The target is the protein annotated as Pathogenicity locus: MPENGGIKSAATTPARIMNSTTDELQTIPGVGKRTADDFRRIGIRRVQDLRNKDPEQLYARLCRRVGKPVDRCMLYVFRCAVYYATRKKPDPEKLKWWNWKDR

The starting binder is a nanobody, numbered sequentially along its chain: QWQLVESGGGLVQAGGSLRLSCTASGFIFSTVWIGWYRQTAGNEREWVALITTRRVPVYADSVKGRFTISRDNAKNTVYLQMNSLKPEDTAVYYCTATGDDPDGGSEYTYWGQGTPVTVSS

Predicted complex (target, then binder):
């Protein structure tokens, strides 16, 4: 299942409460630490790298890197991610990765 | 009752070709992804190929360029065309069908019984 990323427990360090997320990939809806790592495995290092990418081909590349098919929901997350990276004024409903199912 | 029936396996010499078929029944075929796995005795099943509902094929590196997966939704059938076969392609080949749970995000996978392929040198 996709993760919605964030630092779990950083409360012991005062003053750094603002989540200055150094991993911009985790700003993508449905993308946590593991999915961000998966993006890097297939050559996506920045959000802008998703522009003009075909989510089906990204999914295929990940499967080849892993050596087996990954869960179908990862394709849906990739569709949402490409949309997120492309739209300046995104539709909030289209930022929900589960709305990108094959029906 | 869901069923996947593989066919087309057999004996072939290295360099030869075989076409495997997987016919599905009891599924809404247009909604499932079909995959192929293979297994040698004493080893884990190895993924070979997958074709999505949008007919996008994906191949393991070991077979890319030699194998072609395709689907005929009118016949509820997926084909695996295996060319330039090598002895290391010898295995039992299994068809799989993977779909989304209608109400959830979880997927399910159903397996066929397998069809043996032997590639002799």
């Amino acid at each position: 299942m996709p993760e919605n990323g964030g630092i779990k427990s950083a409360a012991t360090t005062p003053a750094r409460i603002m989540n200055s997320t150094t991993d911009e990939l985790q700003t993508i809806p449905g993308v946590g630490k593991r999915t961000a790592d998966d993006f890097r495995r297939i050559g996506i290092r920045r959000v802008q790298d998703l522009r003009n990418k075909d989510p089906e081909q990204l999914y295929a590349r990940l499967c080849r890197r892993v050596g087996k098919p990954v869960d179908r929901c990862m394709l849906y997350v990739f569709r949402c991610a490409v949309y997120y990276a492309t739209r300046k004024k995104p539709d909030p409903e289209k930022l929900k990765w589960w709305n990108w199912k094959d029906r | 009752q869901w069923q996947l029936v593989e066919s087309g396996g057999g004996l072939v010499q290295a360099g030869g070709s075989l076409r495997l078929s997987c016919t599905a029944s009891g599924f809404i075929f247009s909604t499932v992804w079909i995959g192929w796995y293979r297994q040698t005795a004493g080893n884990e099943r190895e993924w070979v190929a997958l074709i999505t509902t949008r007919r996008v094929p994906v191949y393991a590196d070991s077979v890319k360029g030699r194998f072609t997966i395709s689907r005929d939704n009118a016949k509820n059938t997926v084909y695996l065309q295996m060319n330039s076969l090598k002895p290391e392609d010898t295995a039992v080949y299994y068809c799989t069908a993977t779909g989304d749970d209608p109400d959830g995000g979880s997927e399910y996978t159903y397996w066929g019984q397998g069809t043996p392929v032997t590639v002799s040198s």

All structures and outcomes here are computed predictions, and none has been checked by experiment.

Problem: Would V56→L hurt how this binder sticks to the target?

Solution: No, it is predicted to help. Valine and leucine at this CDR2 position both rest against target E56. The longer leucine may fit more snugly, though the contacts do not explain the gain. This mutant becomes the running best.

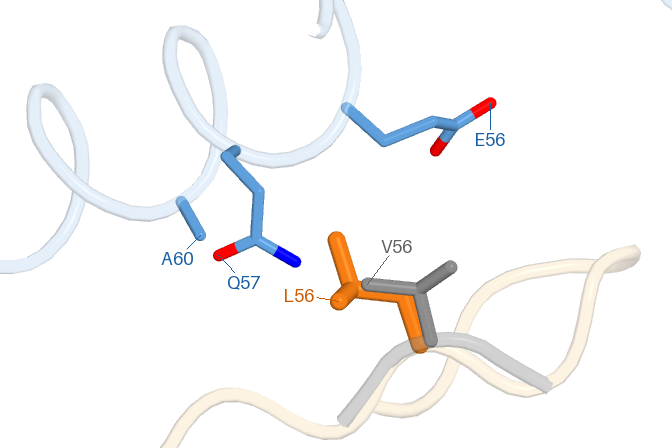
V56→L beside target E56, Q57 and A60, with the old side chain gray, the new one orange and target residues blue. These views use one predicted model apiece and draw its polar contacts as dashes; the text follows the consensus of the predictions, so the two can differ.

Problem: If the E107→A mutant were made, would it lose grip on the target?

Solution: Yes, its grip is expected to loosen. In CDR3, E107 lies against target D71, despite their like charges, and hydrogen bonds to the backbone of target R72. Alanine keeps neither contact, and binder T98 stops packing against R72. These losses apparently outweigh any relief from repulsion, and E107 stays.

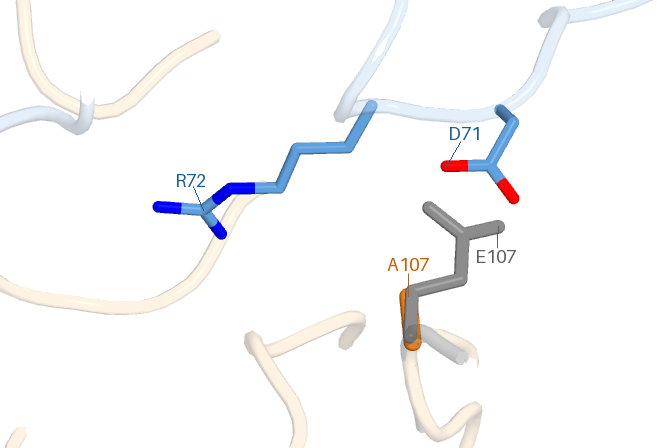
E107→A beside target D71 and R72.

Problem: Is binding worse or better with W33→M/D100→E?

Solution: Far worse, by prediction. In CDR1, W33 covers target Y59, R72 and L75, whereas methionine reaches only R72. In CDR3, D100 forms a salt bridge with target R72 and a hydrogen bond with Y76, but the longer glutamate only grazes them. Either loss could be responsible, and neither substitution is kept.

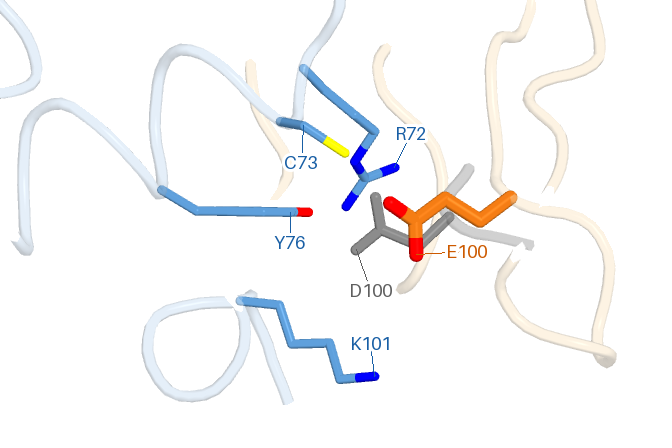
D100→E among target R72, C73, Y76 and K101.

Problem: Does the W33→Q/T52→K mutant retain less affinity than the running best?

Solution: Yes, it is predicted to retain much less. No reliable bound arrangement emerges, so its contacts are unknown. Glutamine removes the ring that lies on target Y59, R72 and L75, while lysine puts a long, charged chain where T52 of CDR2 just brushes target E56. The pair is dropped.

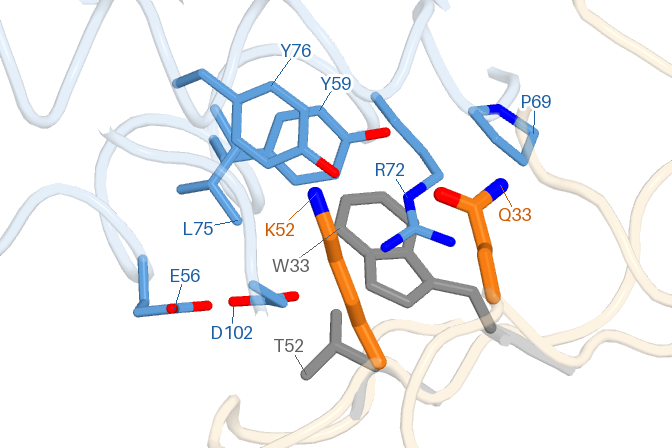
W33→Q/T52→K laid onto the earlier pose, near target E56, Y59, R72 and L75.

Problem: How would you characterise the impact of V32→E/W33→T on the bound state?

Solution: The modelled bound state is strongly destabilised, and the binder cannot be placed with confidence. Binder V32 hardly meets target R72, so trading the broad W33 ring for a small threonine is the likelier cause, although the new charge in CDR1 may contribute. The running best stands.

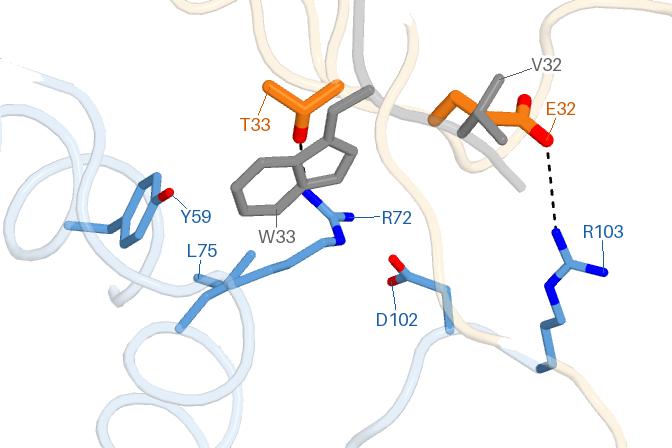
V32→E/W33→T near target Y59, R72 and L75.

Problem: Would L50→I hurt how the binder sticks?

Solution: Yes, it is predicted to hurt. Both side chains at this CDR2 position sit against target P69, so the contacts leave the drop unexplained. Isoleucine branches closer to the backbone and may fit less comfortably. L50 stays.

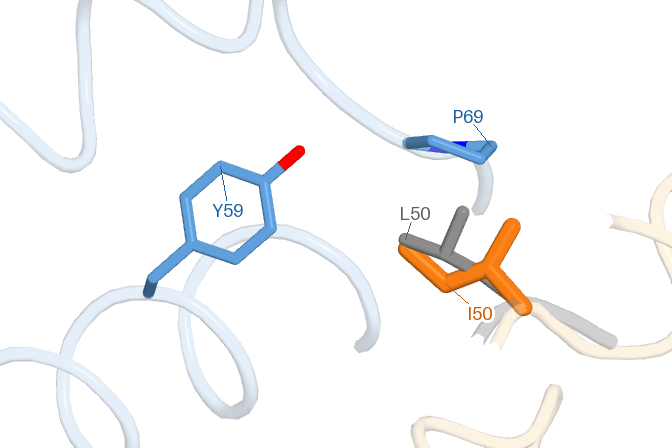
L50→I beside target Y59 and P69.

Problem: If G99→S/E107→Y were made, would the binder lose grip?

Solution: Yes, its predicted grip loosens greatly. CDR3 position 99 only skims target R72 before and after. Y107 leans on target R72 and C73 but gives up glutamate's hydrogen bond to the R72 backbone. Binder T98 and D100 also lose their packing on target R72 and Y76, respectively, which suggests a disturbed loop. Neither substitution is kept.

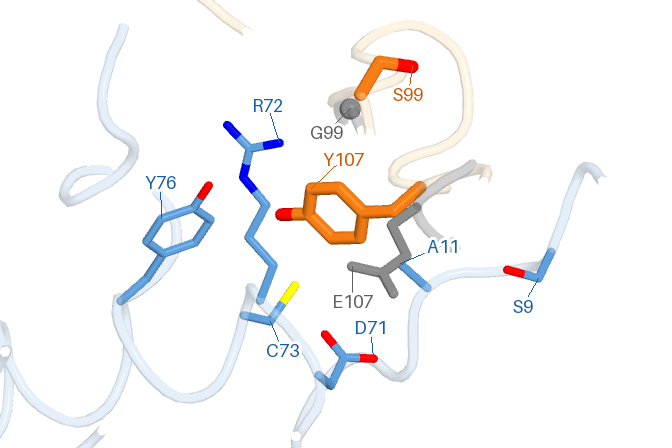
G99→S/E107→Y near target D71, R72, C73 and Y76, with the old binder laid onto the new pose.

Problem: Is binding worse or better with W33→F/V58→I?

Solution: Better, as computed. F33 keeps an aromatic ring against target Y59 and R72, though here it misses L75. In CDR2, V58 touches only target A60, while the larger isoleucine also reaches target Y59 and C63. That wider hydrophobic contact may help, but the two effects cannot be separated. Both substitutions join the running best.

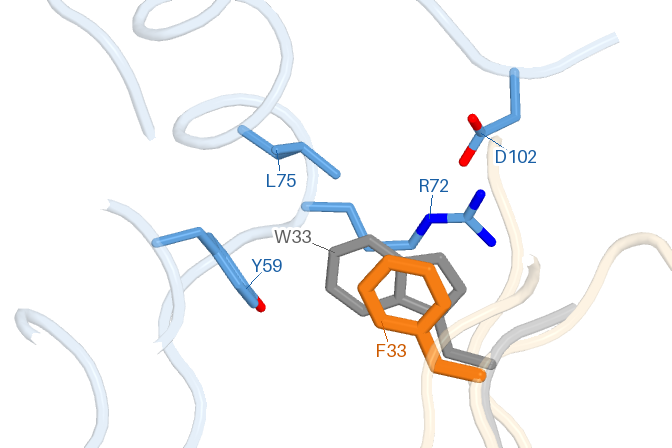
W33→F beside target Y59, R72 and L75.

Problem: Does the L56→V/G105→L mutant retain less affinity than the running best?

Solution: No, it is predicted to hold more. Binder position 56 returns to valine and still lies on target E56. In CDR3, G105 has no lasting contact, whereas leucine settles against target W97. Since leucine beat valine at 56 when tested alone, the new hydrophobic contact is the likelier source of the gain. Both substitutions carry forward.

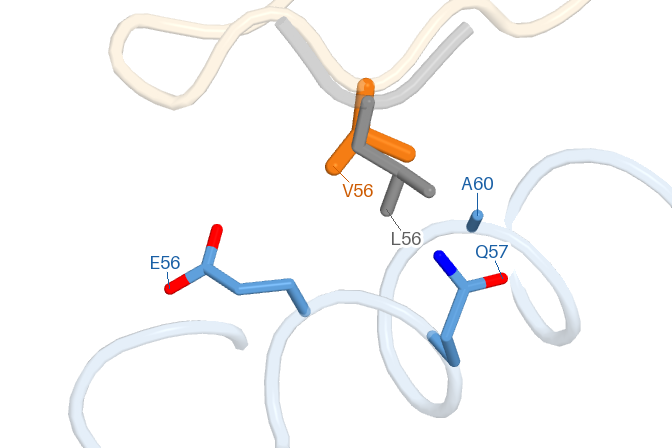
L56→V beside target E56, Q57 and A60.

Problem: What is the impact of Y59→W/D100→T on the bound state?

Solution: The modelled bound state is essentially unaltered. Either ring at binder position 59, in CDR2, scarcely reaches target R64. T100 keeps the hydrogen bond and packing with target Y76 but loses the salt bridge to R72. Elsewhere, binder R54 loses its salt bridge to target D102, binder L105 gains target W98, and binder K64 no longer sits near the like charge of target R64. These shifts may cancel, and the running best stands.

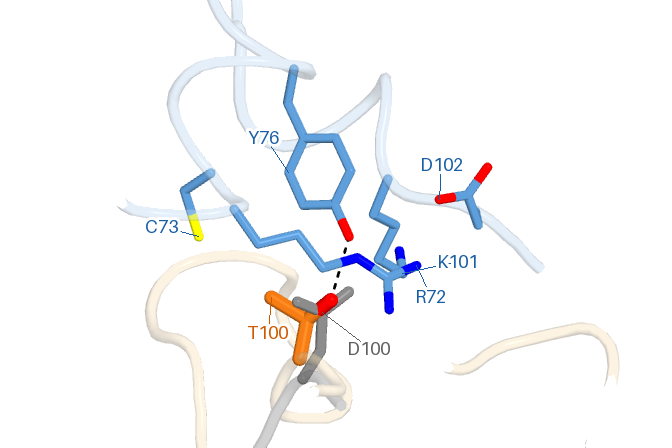
D100→T among target R72, C73 and Y76.

Problem: Would T52→S/G99→A hurt how the binder sticks?

Solution: Yes, it is predicted to hurt badly, leaving no dependable pose. Binder T52 only brushes target E56 and Y59, and G99 only brushes target R72, so direct contacts do not explain the result. These residues may instead support the shapes of their loops, and both stay.

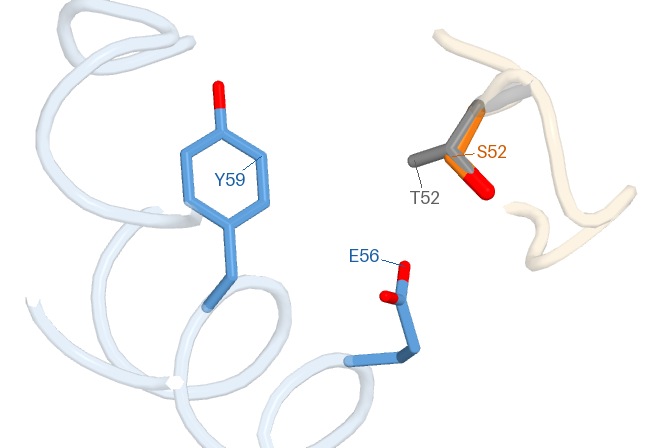
T52→S laid onto the earlier pose, near target E56 and Y59.

Problem: If F33→Q/V56→I were made, would the binder lose grip?

Solution: Yes, its grip is expected to loosen sharply. Q33 hydrogen bonds to target Y59 and R72 but no longer packs against that tyrosine, and binder T31 and T98 lose their backbone hydrogen bonds to R72. I56 makes only glancing contact around target E56. The new polar bonds seem a poor exchange for an aromatic face, though I56 may share the blame. The pair is dropped.

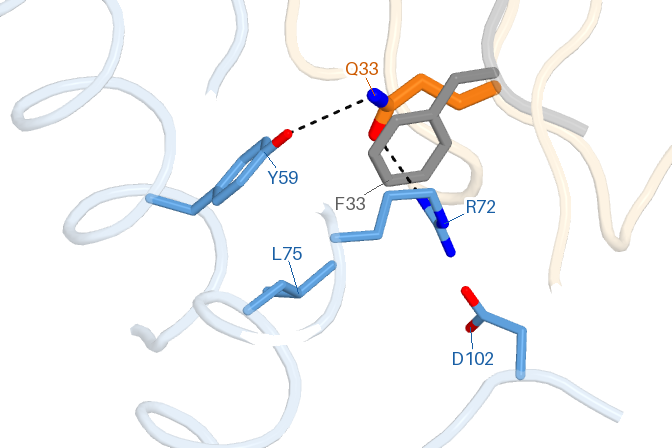
F33→Q beside target Y59, R72 and L75.

Problem: Is binding worse or better with T98→D/L105→M?

Solution: Much worse in the prediction, which finds no trustworthy complex. In CDR3, T98 packs against target R72 and makes a backbone hydrogen bond to it, while L105 rests on target W97. A charge at the loop's base or a more flexible chain at 105 could unsettle these contacts. Neither substitution is kept.

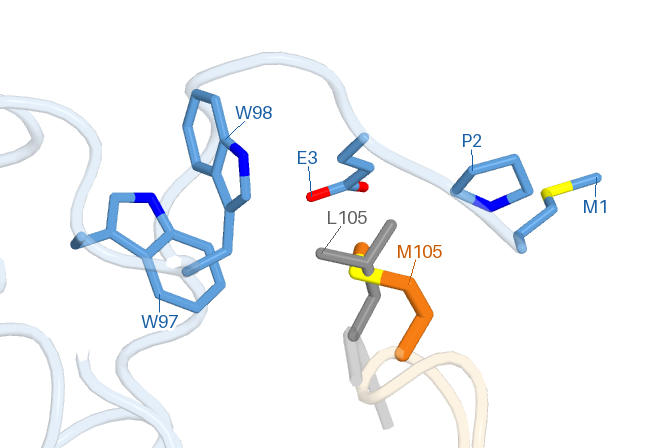
L105→M laid onto the earlier pose, near target W97 and W98.

Problem: Does the D101→S/E107→D mutant retain less affinity than the running best?

Solution: No, it is expected to hold more. D107 keeps glutamate's contacts and adds a backbone hydrogen bond to target D71 and packing against R72. CDR3 position 101 has no persistent target contact either way. Binder R54 loses its salt bridge to target D102, and binder T98 its packing on R72. The shorter acid may draw the loop closer, though removing the charge at 101 could also matter. Both substitutions join the running best.

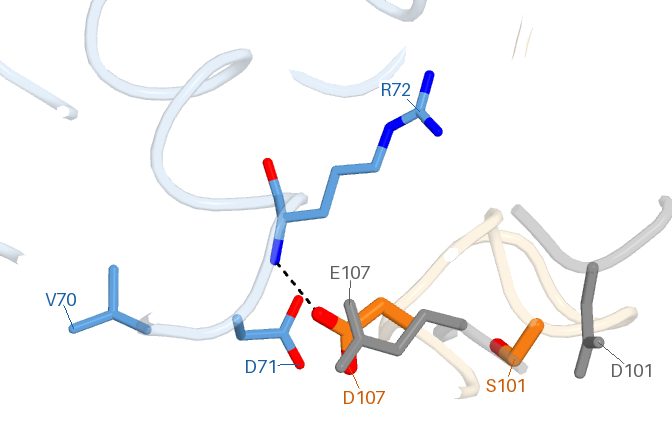
D101→S/E107→D with target V70, D71 and R72.

Problem: How would you characterise the impact of D100→W/D107→A on the bound state?

Solution: The computed bound state is severely destabilised. W100 lies against target R72 and C73 but forfeits the salt bridge to R72 and the hydrogen bond to Y76, while A107 holds on to nothing. Binder L105 leaves target W97, although binder T52 gains target Y59. Added bulk apparently cannot replace the lost polar contacts, and both aspartates stay.

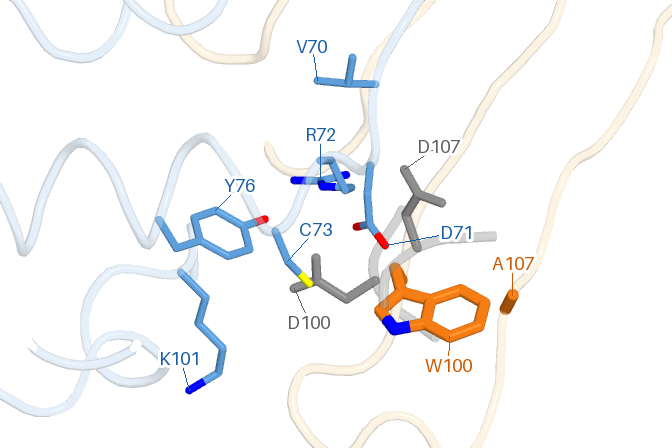
D100→W/D107→A among target D71, R72, C73 and Y76.

Problem: Would L105→F/S106→I hurt how the binder sticks?

Solution: Yes, it is predicted to hurt a great deal. F105 reaches target W98 as well as W97, but I106 loses serine's light touch on target D71 and C73. Next door, binder D107 loses its packing and backbone hydrogen bond with D71. Two bulkier residues may push this stretch of CDR3 out of place, and the pair is dropped.

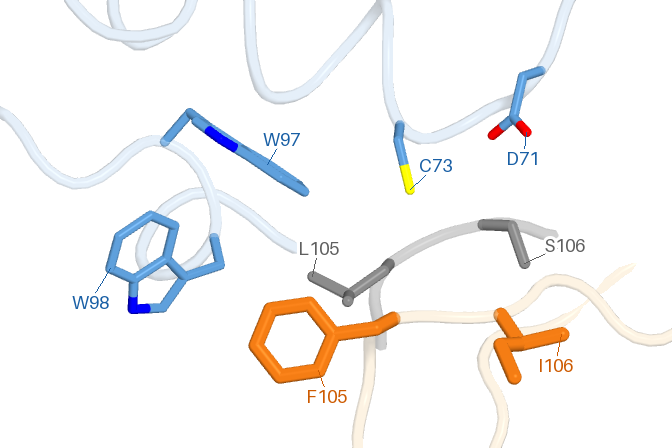
L105→F/S106→I near target D71, C73, W97 and W98.

Problem: If F33→E/Y59→D were made, would the binder lose grip?

Solution: Yes, its modelled grip loosens drastically, and its placement becomes uncertain. Glutamate replaces the ring that covers target Y59, R72 and L75 in the running best, probably a poor trade even beside an arginine. Binder Y59 hardly touches target R64, but its ring may support the nanobody's own fold. The running best stands.

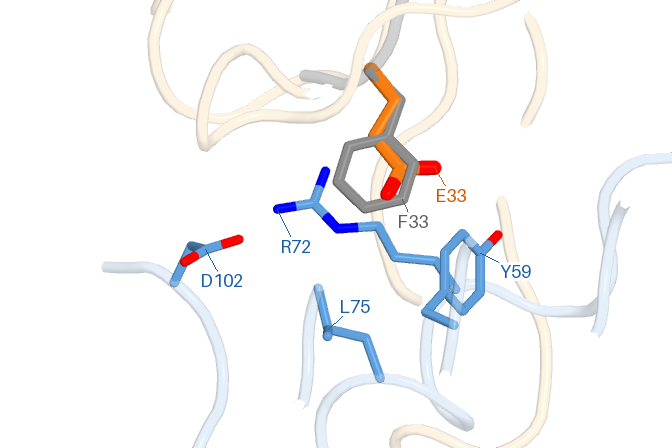
F33→E laid onto the earlier pose, near target Y59, R72 and L75.

Problem: Is binding worse or better with T53→K/D100→I?

Solution: Far worse, as modelled. In CDR2, K53 swaps threonine's hydrogen bond to target D102 for a salt bridge, but approaches the positive target R79. I100 still rests on target Y76, yet loses the hydrogen bond to it and the salt bridge to R72. Among other shifts, binder R54 gains a salt bridge with target D54, and binder D107 loses its backbone hydrogen bond to target D71. The CDR3 losses may outweigh the CDR2 gains. Neither substitution is kept.

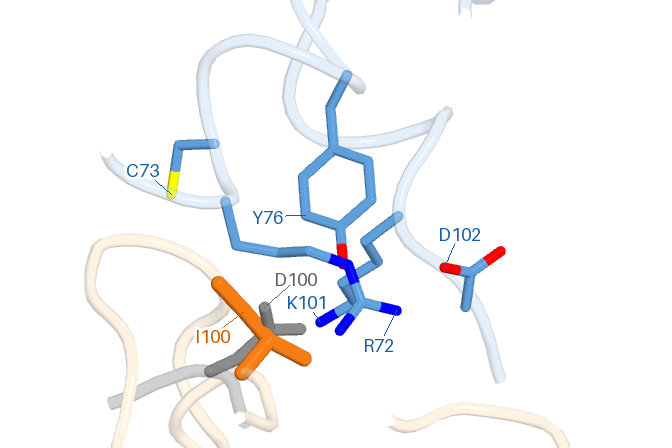
D100→I among target R72, C73 and Y76.

Problem: Does the R54→K/I58→W mutant retain less affinity than the running best?

Solution: Yes, it is predicted to retain far less, with no convincing bound arrangement. In CDR2, R54 packs against target E56 and forms a salt bridge with it, while I58 fits against target Y59, A60 and C63. Tryptophan may be too large for that helical surface, and lysine may not reproduce arginine's geometry. The pair is dropped.

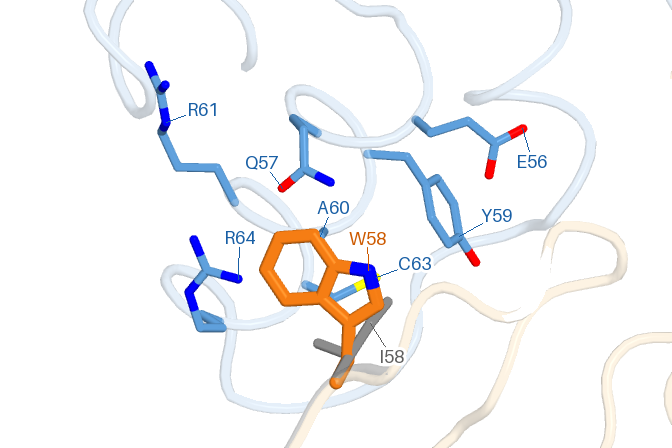
I58→W laid onto the earlier pose, near target Y59, A60 and C63.

The best design overall carries W33→F/V58→I/D101→S/G105→L/E107→D. It is predicted to bind far better than the start, and its interface is modelled with confidence.

Its sequence is: QWQLVESGGGLVQAGGSLRLSCTASGFIFSTVFIGWYRQTAGNEREWVALITTRRVPIYADSVKGRFTISRDNAKNTVYLQMNSLKPEDTAVYYCTATGDSPDGLSDYTYWGQGTPVTVSS

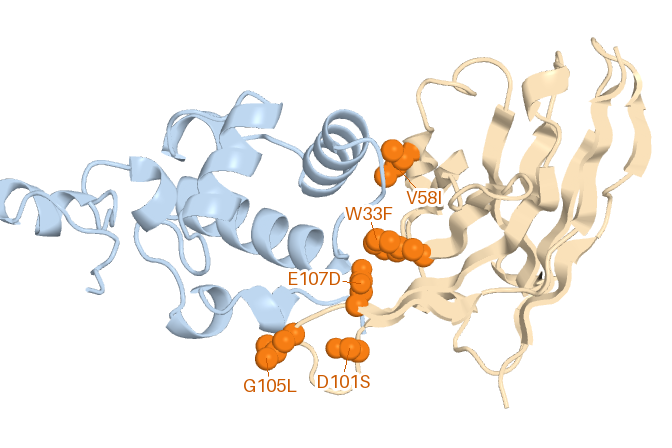
The whole final complex, with the target pale blue, the binder pale orange and the side chains that differ from the start as orange spheres.

The predictions favor a binder that surrounds target R72, with an aromatic ring at binder position 33, backbone hydrogen bonds at T31 and T98, and an acid, preferably aspartate, at 107. They also favor a short polar residue at binder position 100 that can hydrogen bond to target Y76. Aspartate adds a salt bridge to R72, but threonine appears tolerated.

Around this centre, they favor moderately sized hydrophobic side chains: leucine at 50 against target P69, isoleucine at 58 against target Y59, A60 and C63, leucine at 105 against target W97, and leucine or valine at 56 against target E56. The binder's framework W47 covers the target loop from G67 to P69, while binder T52 and R54 make polar contacts with target E56, and binder T53 with target D102.

The predictions argue against alanine at binder position 107 and isoleucine at 50. They also disfavor mutants that lose the ring at 33, replace G99, or put bulkier residues at 100 or 106 or tryptophan at 58, although these warnings rest on paired substitutions and cannot be pinned on one position alone.